User: Which surface of the target does this minibinder cover? The target is a DUF45 domain-containing protein from a Trueperaceae bacterium, possibly just one domain of it.

Target: MKLEQAKELAIKLMQEHGLNDWSFKFDHAKRRFGACNYTKKTISLSKHLSLLNSCDEVQDTILHEIAHALCPRDGHGKLWQAKCREIGAKPERLYTAEQVKGLEANYILYCPNCNFEHERFRRSRKKYYCASCCKKYNNNRVDQRFLLQWRPNKPKAN

Starting binder: MYRVYDKNGKEVDIFILFDEEDDEMIIFDAETKTPLFQLDKDGDKLSTDYRLSPPDYTLERIK

The predicted pose of the binder on its target:
């Protein structure tokens, strides 16, 4: 969906649902499609994922975040689910790969000592340490045994 | 500073990762390595669809 159209749609839907004092913005998230920040009264969409996905998926994401703004303490609970049905959003907590076209991460940042893994799109020269292992084995102090490692993320066959 | 509680009110051991690629902080369960909450870089809670599954955790910000 074109970003200009996505912005117009977001502002329209926010106005229709009583969020006239809220702000809209795009962000650079590659995995998070939308977000609602109730403290800052801001709804945001991923620029990357908005460009990759249809108007229907962008609209559903906008309505999902509007439902969070209207139910600020319910998370994905019963009140949020009911609000989603009322305004026409899917009452689902998570989008699946069948529903939303996403970006594929190129790398895995992982702990060599435990099962911690985190997907990353780019390698970094920063040194990262496994917080859990440093806590468990070194009194929360940095420990070179728990320096996180990088491996390629293998493309899914199919 | 943050504290996290499960559905029974028991405090959960956590760690925080700054993910500059998504411009957010992620709070993980330290035992299961499961992401629990997402925060913006100012520490404000984000309500979002990304990989957060458990609805029964409670986040407390301590000042």
């Amino acid at each position: 969906m074109k970003l200009e159209q996505a912005k117009e749609l977001a502002i329209k839907l926010m106005q229709e649902h009583g969020l006239n004092d809220w702000s809209f913005k795009f962000d650079h998230a590659k995995r998070r499609f939308g977000a609602c920040n109730y403290t800052k009264k801001t709804i945001s969409l991923s620029k990357h994922l908005s460009l990759l996905n249809s108007c229907d998926e962008v609209q559903d994401t906008i309505l999902h975040e509007i439902a969070h703004a209207l139910c600020p303490r319910d998370g994905h609970g019963k009140l949020w689910q009911a609000k989603c049905r009322e305004i026409g959003a899917k009452p689902e907590r998570l989008y699946t790969a069948e529903q939303v076209k996403g970006l594929e991460a190129n790398y895995i940042l992982y702990c060599p000592n435990c099962n911690f893994e985190h997907e990353r799109f780019r390698r970094s020269r920063k040194k990262y340490y496994c917080a859990s292992c440093c806590k468990k084995y070194n009194n929360n102090r940095v420990d070179q045994r728990f320096l996180l490692q990088w491996r390629p993320n293998k493309p899914k066959a199919n | 500073m943050y504290r996290v509680y499960d559905k029974n009110g028991k405090e959960v051991d956590i760690f925080i990762l700054f993910d500059e690629e998504d411009d957010e902080m992620i709070i993980f369960d330290a035992e299961t390595k499961t992401p629990l909450f997402q925060l913006d870089k100012d520490g404000d809670k984000l309500s979002t669809d990304y990989r957060l599954s458990p609805p029964d955790y409670t986040l407390e910000r301590i000042k």

Expert: It covers the target's strand around R32 to N37, nearby helix residues including K40 and H68, and a patch around F116, H118 and R120. All structures and binding changes here are computed, and none is confirmed by measurement.

User: With the starting binder as the reference, what does the first trial, F15Y with E20L, do?

Expert: Binder F15 rests against target F116, A131 and S132, while binder E20 forms a salt bridge with target R120 and a hydrogen bond with Y128. Predicted binding is weaker, and no reliable pose emerges. Leucine cannot make those polar contacts, but either mutation could be responsible.

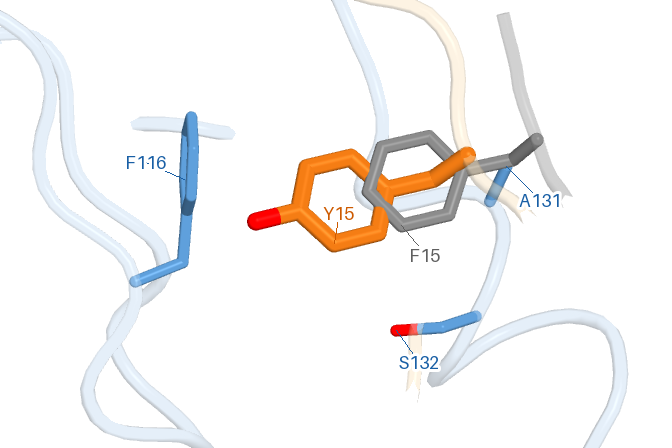
F15Y beside target F116, A131 and S132, with the old side chain gray, the new one orange and target residues blue. The close-ups each come from a single predicted structure, whose polar contacts are dashed; the text goes by what most predictions agree on, which may be fewer bonds.

User: What about R51L?

Expert: Binder loop residue R51 lies near target R31, another positive charge. The mutation is predicted to be harmful, leaving the pose uncertain. Removing a repulsion might have been expected to help, so the contacts don't explain this.

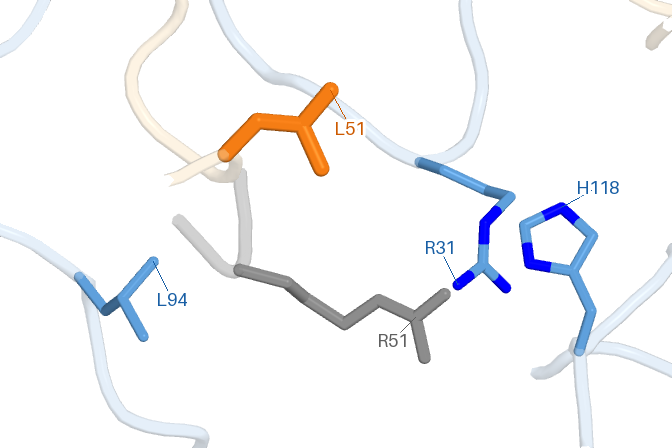
R51L with target R31, L94 and H118.

User: And D40W?

Expert: In a binder loop, D40 hydrogen-bonds to target N37 and pairs with K40. The variant scores below the reference and has no dependable pose. Bulky, uncharged tryptophan probably suits this polar spot poorly.

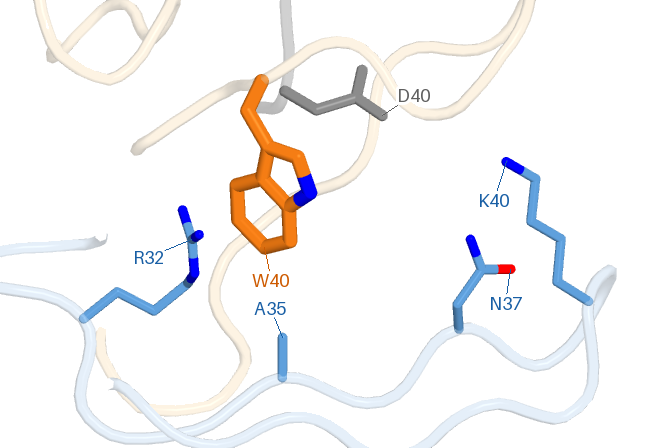
D40W among target R32, A35, N37 and K40.

User: How does D42S fare?

Expert: Binder D42 also lies against target K40, forming a salt bridge. The serine version is predicted to bind worse. Its placement is unclear, but the missing charge is a plausible cause.

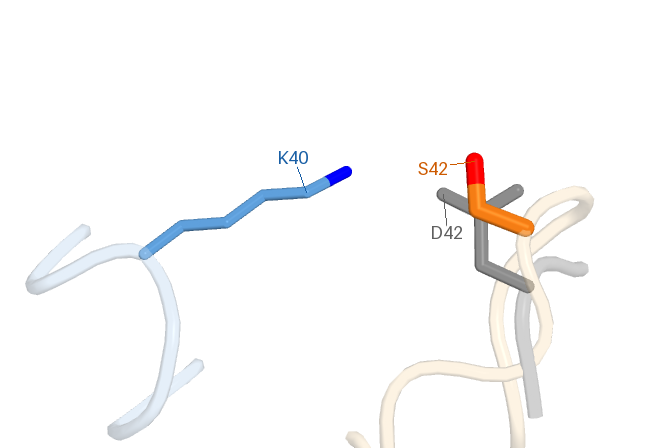
D42S next to target K40.

User: What happens with D19T?

Expert: D19, on the binder's second strand, hydrogen-bonds to target H118. Predicted binding weakens, with no trustworthy pose. Threonine may be unable to replace the carboxylate in that bond.

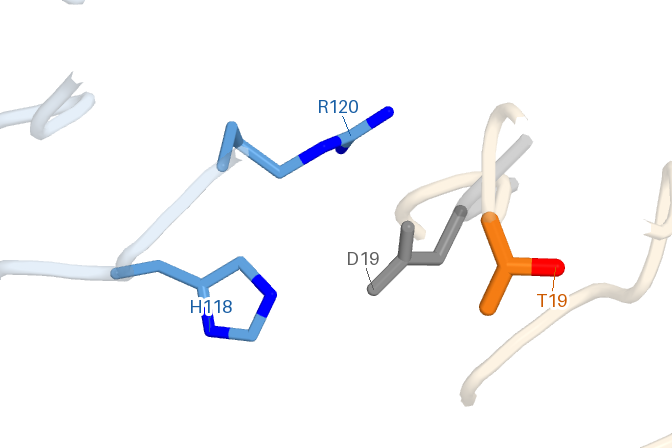
D19T near target H118 and R120.

User: And F28I together with D40Q?

Expert: Binder F28, on the third strand, leans on target F116, and binder D40 holds target N37 and K40. The pair is predicted to be harmful, and the pose is unresolved. An aromatic ring and a charge disappear together, so their effects cannot be separated.

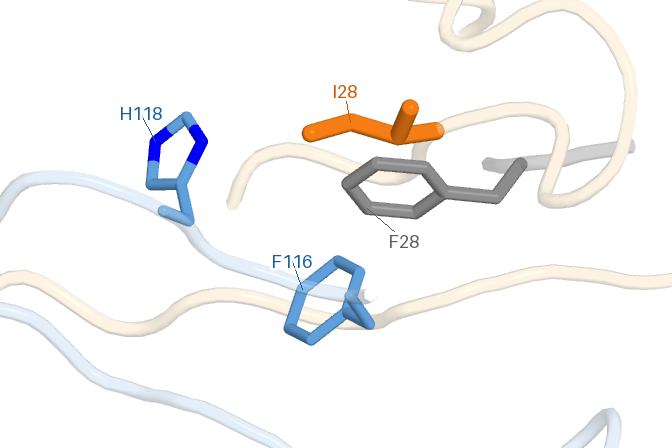
F28I beside target F116 and H118.

User: What does F28Y do by itself?

Expert: It adds a hydroxyl to the ring touching target F116. This is predicted to be harmless, about level with the reference, and is not kept. The ring may still serve, though the pose is too uncertain to tell.

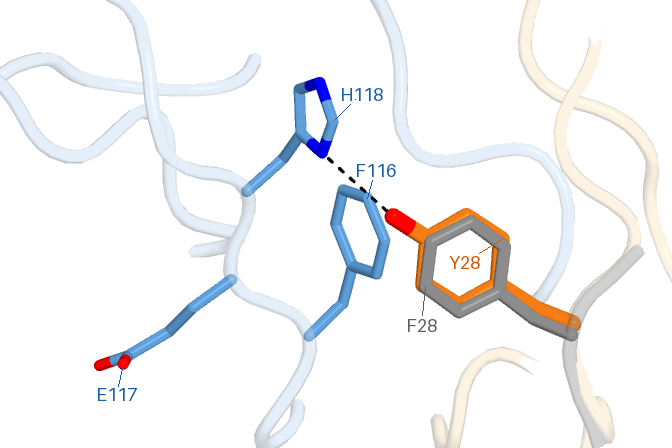
F28Y with target F116, E117 and H118.

User: What about D49R?

Expert: D49, on the binder's fifth strand, touches target Y95 and sits close to the like charge of E65. The mutation is predicted to be helpful and enters the reference. Arginine forms a salt bridge with target D60, hydrogen-bonds to T61 and lies against H64 and Y95. A positive charge likely suits this acidic site.

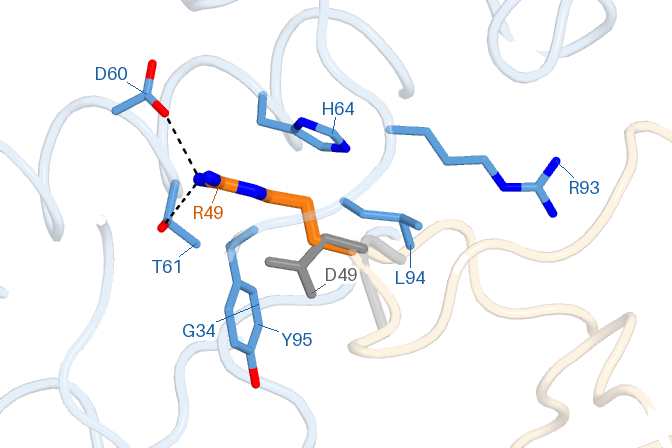
D49R amid target D60, T61, H64 and Y95.

User: How does S47K compare with that reference?

Expert: Binder S47, on the same strand, makes a backbone hydrogen bond with target C36 and touches H68. Predicted binding is far weaker, without a credible pose. Lysine's length or positive charge may be unwelcome here.

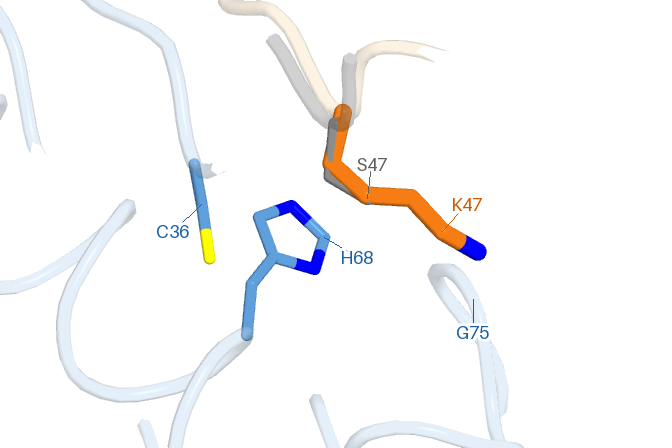
S47K near target C36, H68 and G75.

User: And S47P?

Expert: It replaces the same serine, beside target C36 and H68. This too scores far below the reference, with no settled pose. Proline lacks a backbone NH and distorts strands, which probably disrupts pairing with C36.

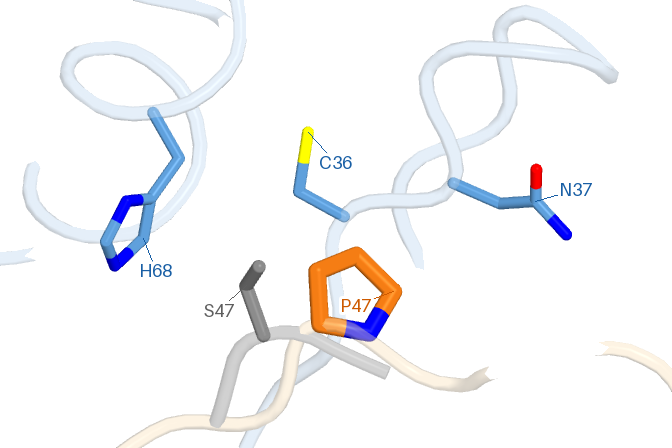
S47P near target C36, N37 and H68.

User: What about D19P with D22E?

Expert: Binder D19 bonds to target H118, while binder loop residue D22 touches target A29 and hydrogen-bonds with K30 and R32. The variant is predicted to bind much worse and cannot be placed reliably. Proline in a strand is a suspect, but this trial cannot assign blame.

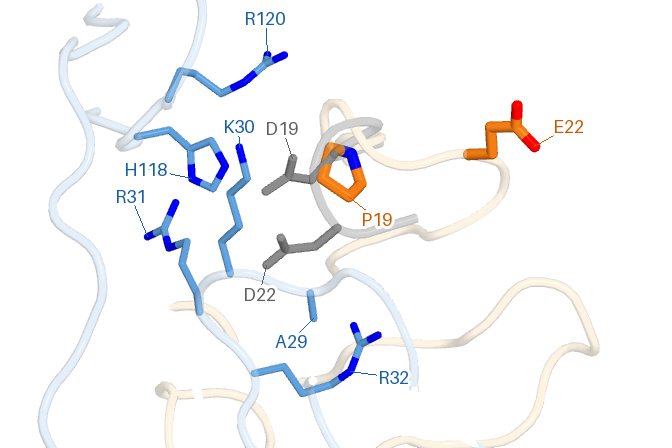
D22E and D19P laid onto the earlier design's pose, with target A29 to R32, H118 and R120.

User: What does E21D change?

Expert: Binder loop residue E21 pairs with target R120, rests on R120 and F121, and bonds to the backbones of F121 and R122. Predicted binding is about unchanged, so E21 stays. Aspartate misses R122 but keeps the salt bridge and F121 contacts, which apparently suffice. Binder D13 also settles against target K135.

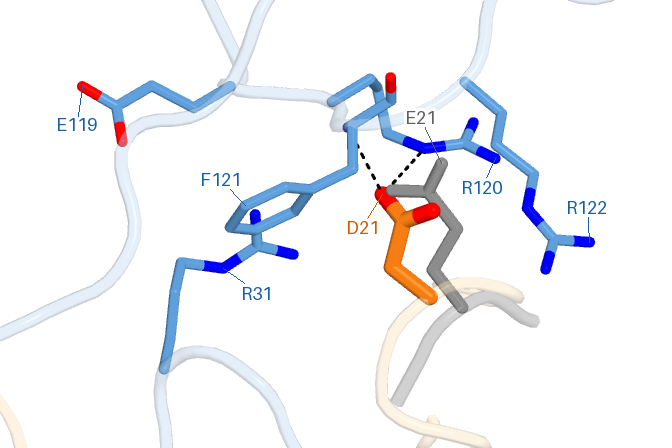
E21D beside target R120, F121 and R122.

User: And S47D?

Expert: Again the serine contacts target C36 and H68. Aspartate scores above the reference and is carried forward. Its contacts are the same, so they don't explain the gain. A short acidic side chain may suit the neighbouring histidine while preserving the strand.

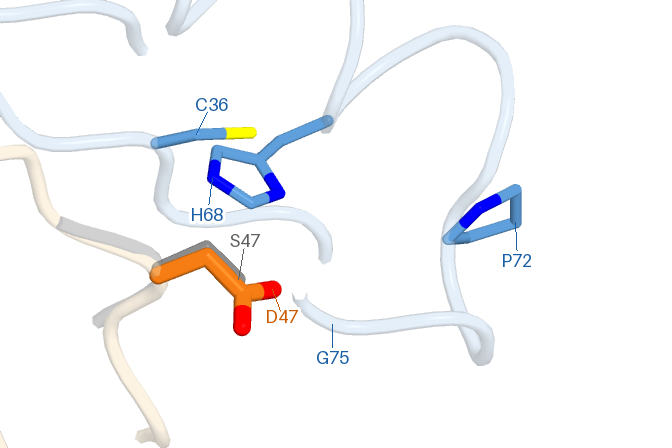
S47D with target C36, H68, P72 and G75.

User: What does D22E do alone?

Expert: In the reference, binder D22 touches target A29, forms a salt bridge with R31 and hydrogen-bonds with K30 and R32. The mutation is predicted to be helpful and is kept. Glutamate gives up the salt bridge but adds contact with K30 and a bond to R31's backbone, perhaps through its longer reach. That points to D19P as the earlier problem.

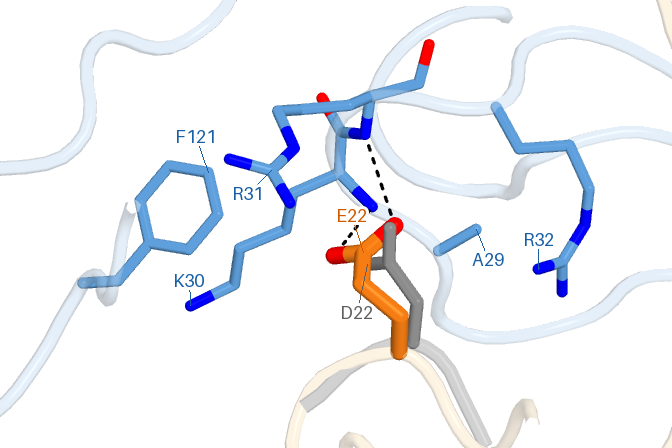
D22E along target A29, K30, R31 and R32.

User: How about L17F with P54L?

Expert: L17, on the binder's second strand, touches target H118, while binder loop residue P54 has no lasting contact. Predicted binding is stronger, and both join the reference. F17 spreads across target L109, F116, H118 and Y128, and L54's backbone bonds to R93. Binder T48, Y50 and R51 also gain bonds to target H64, Y95 and E119, respectively. Fuller packing or a freer loop could be responsible, as neither mutation is isolated.

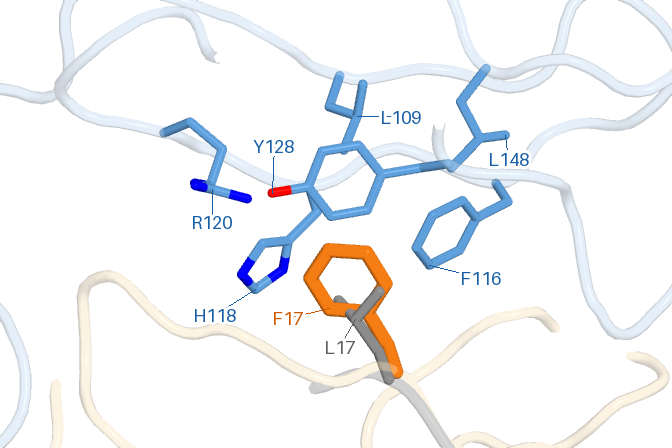
L17F among target L109, F116, H118 and Y128.

User: And Q38E?

Expert: Q38, on the binder's fourth strand, only grazes target R32. The variant is predicted to bind worse. Glutamate likewise just brushes R32, and binder T48 loses its backbone bond to target H64. The added charge seems to find no partner, though that more distant loss is unexplained.

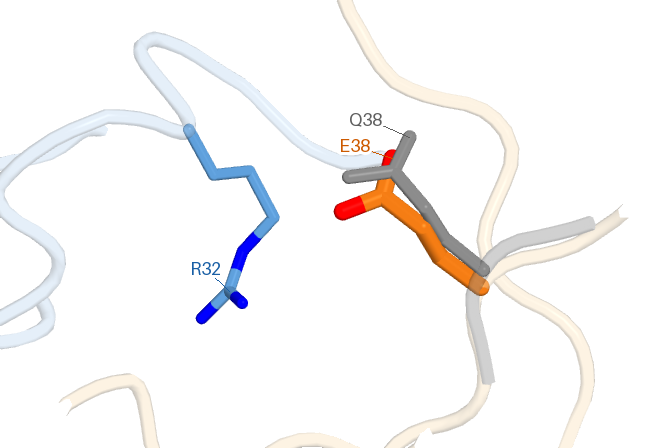
Q38E near target R32.

User: What about R49D with Y50F?

Expert: Binder R49 pairs with target E57 and D60, bonds to T61 and E65, touches H64 and Y95, and meets F33 and G34 backbone to backbone. Binder Y50 lies on target R31 and R32, with a backbone bond to Y95. The combination scores far below the reference. D49 still bonds to F33 and G34 but loses the salt bridges and faces E65's like charge, while F50 only skims R32 and Y95. The binder's bonds from T48 to H64 and R51 to E119 also go. Given the D49R trial, charge reversal is the likelier cause, though Y50F may contribute.

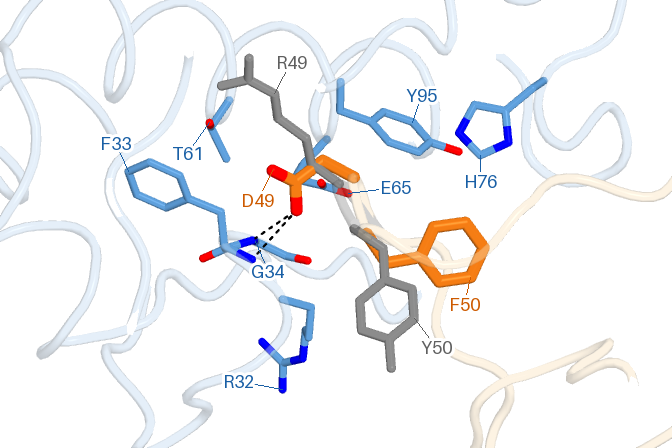
R49D and Y50F with target R32, F33, G34, E65 and Y95.

User: And Y50S?

Expert: This removes the binder loop's ring from target R31 and R32. The variant is predicted to bind better and becomes the reference. Serine keeps the backbone bond to target Y95, although binder R51 loses its salt bridge with target E119. The ring seems dispensable, but the contacts don't explain the improvement.

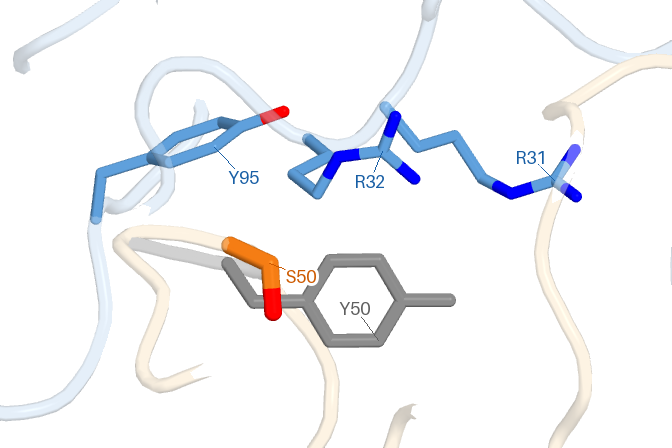
Y50S beside target R31, R32 and Y95.

User: Which design is best overall, and what does this target want?

Expert: The best carries L17F, D22E, S47D, D49R, Y50S and P54L. It is predicted to bind far better than the start, with a confidently modelled interface.

Final binder: MYRVYDKNGKEVDIFIFFDEEEDEMIIFDAETKTPLFQLDKDGDKLDTRSRLSLPDYTLERIK

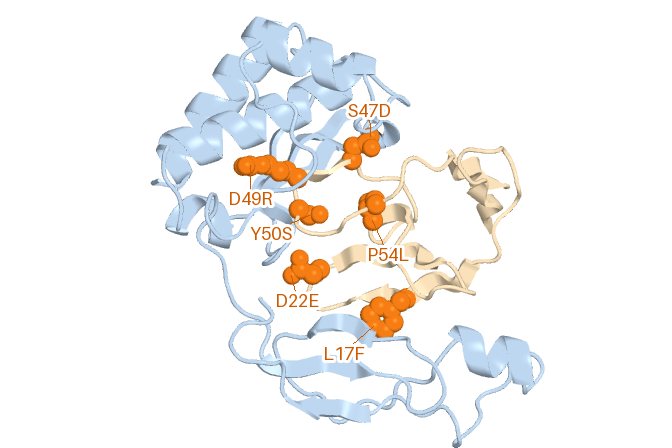
The final complex, with the target pale blue, the binder pale orange and side chains that differ from the start as orange spheres.

The predictions favor a binder strand laid along target F33 to C36, with aspartate at binder position 47, arginine at 49 facing target E57 and D60, and a small serine at 50 whose backbone meets target Y95. Aromatic residues at binder positions 15, 17 and 28 cover the patch around target F116, although F17's benefit is seen only together with L54.

They also favor acidic binder residues at 19 to 22, facing target K30 to R32 and H118 to R122, with glutamate at 22 and either acid at 21. Aspartates at binder 40 and 42 suit target K40. They argue against removing those charges, proline in the contacting strands, lysine at binder 47, an acid at 38 or 49, and leucine at 51.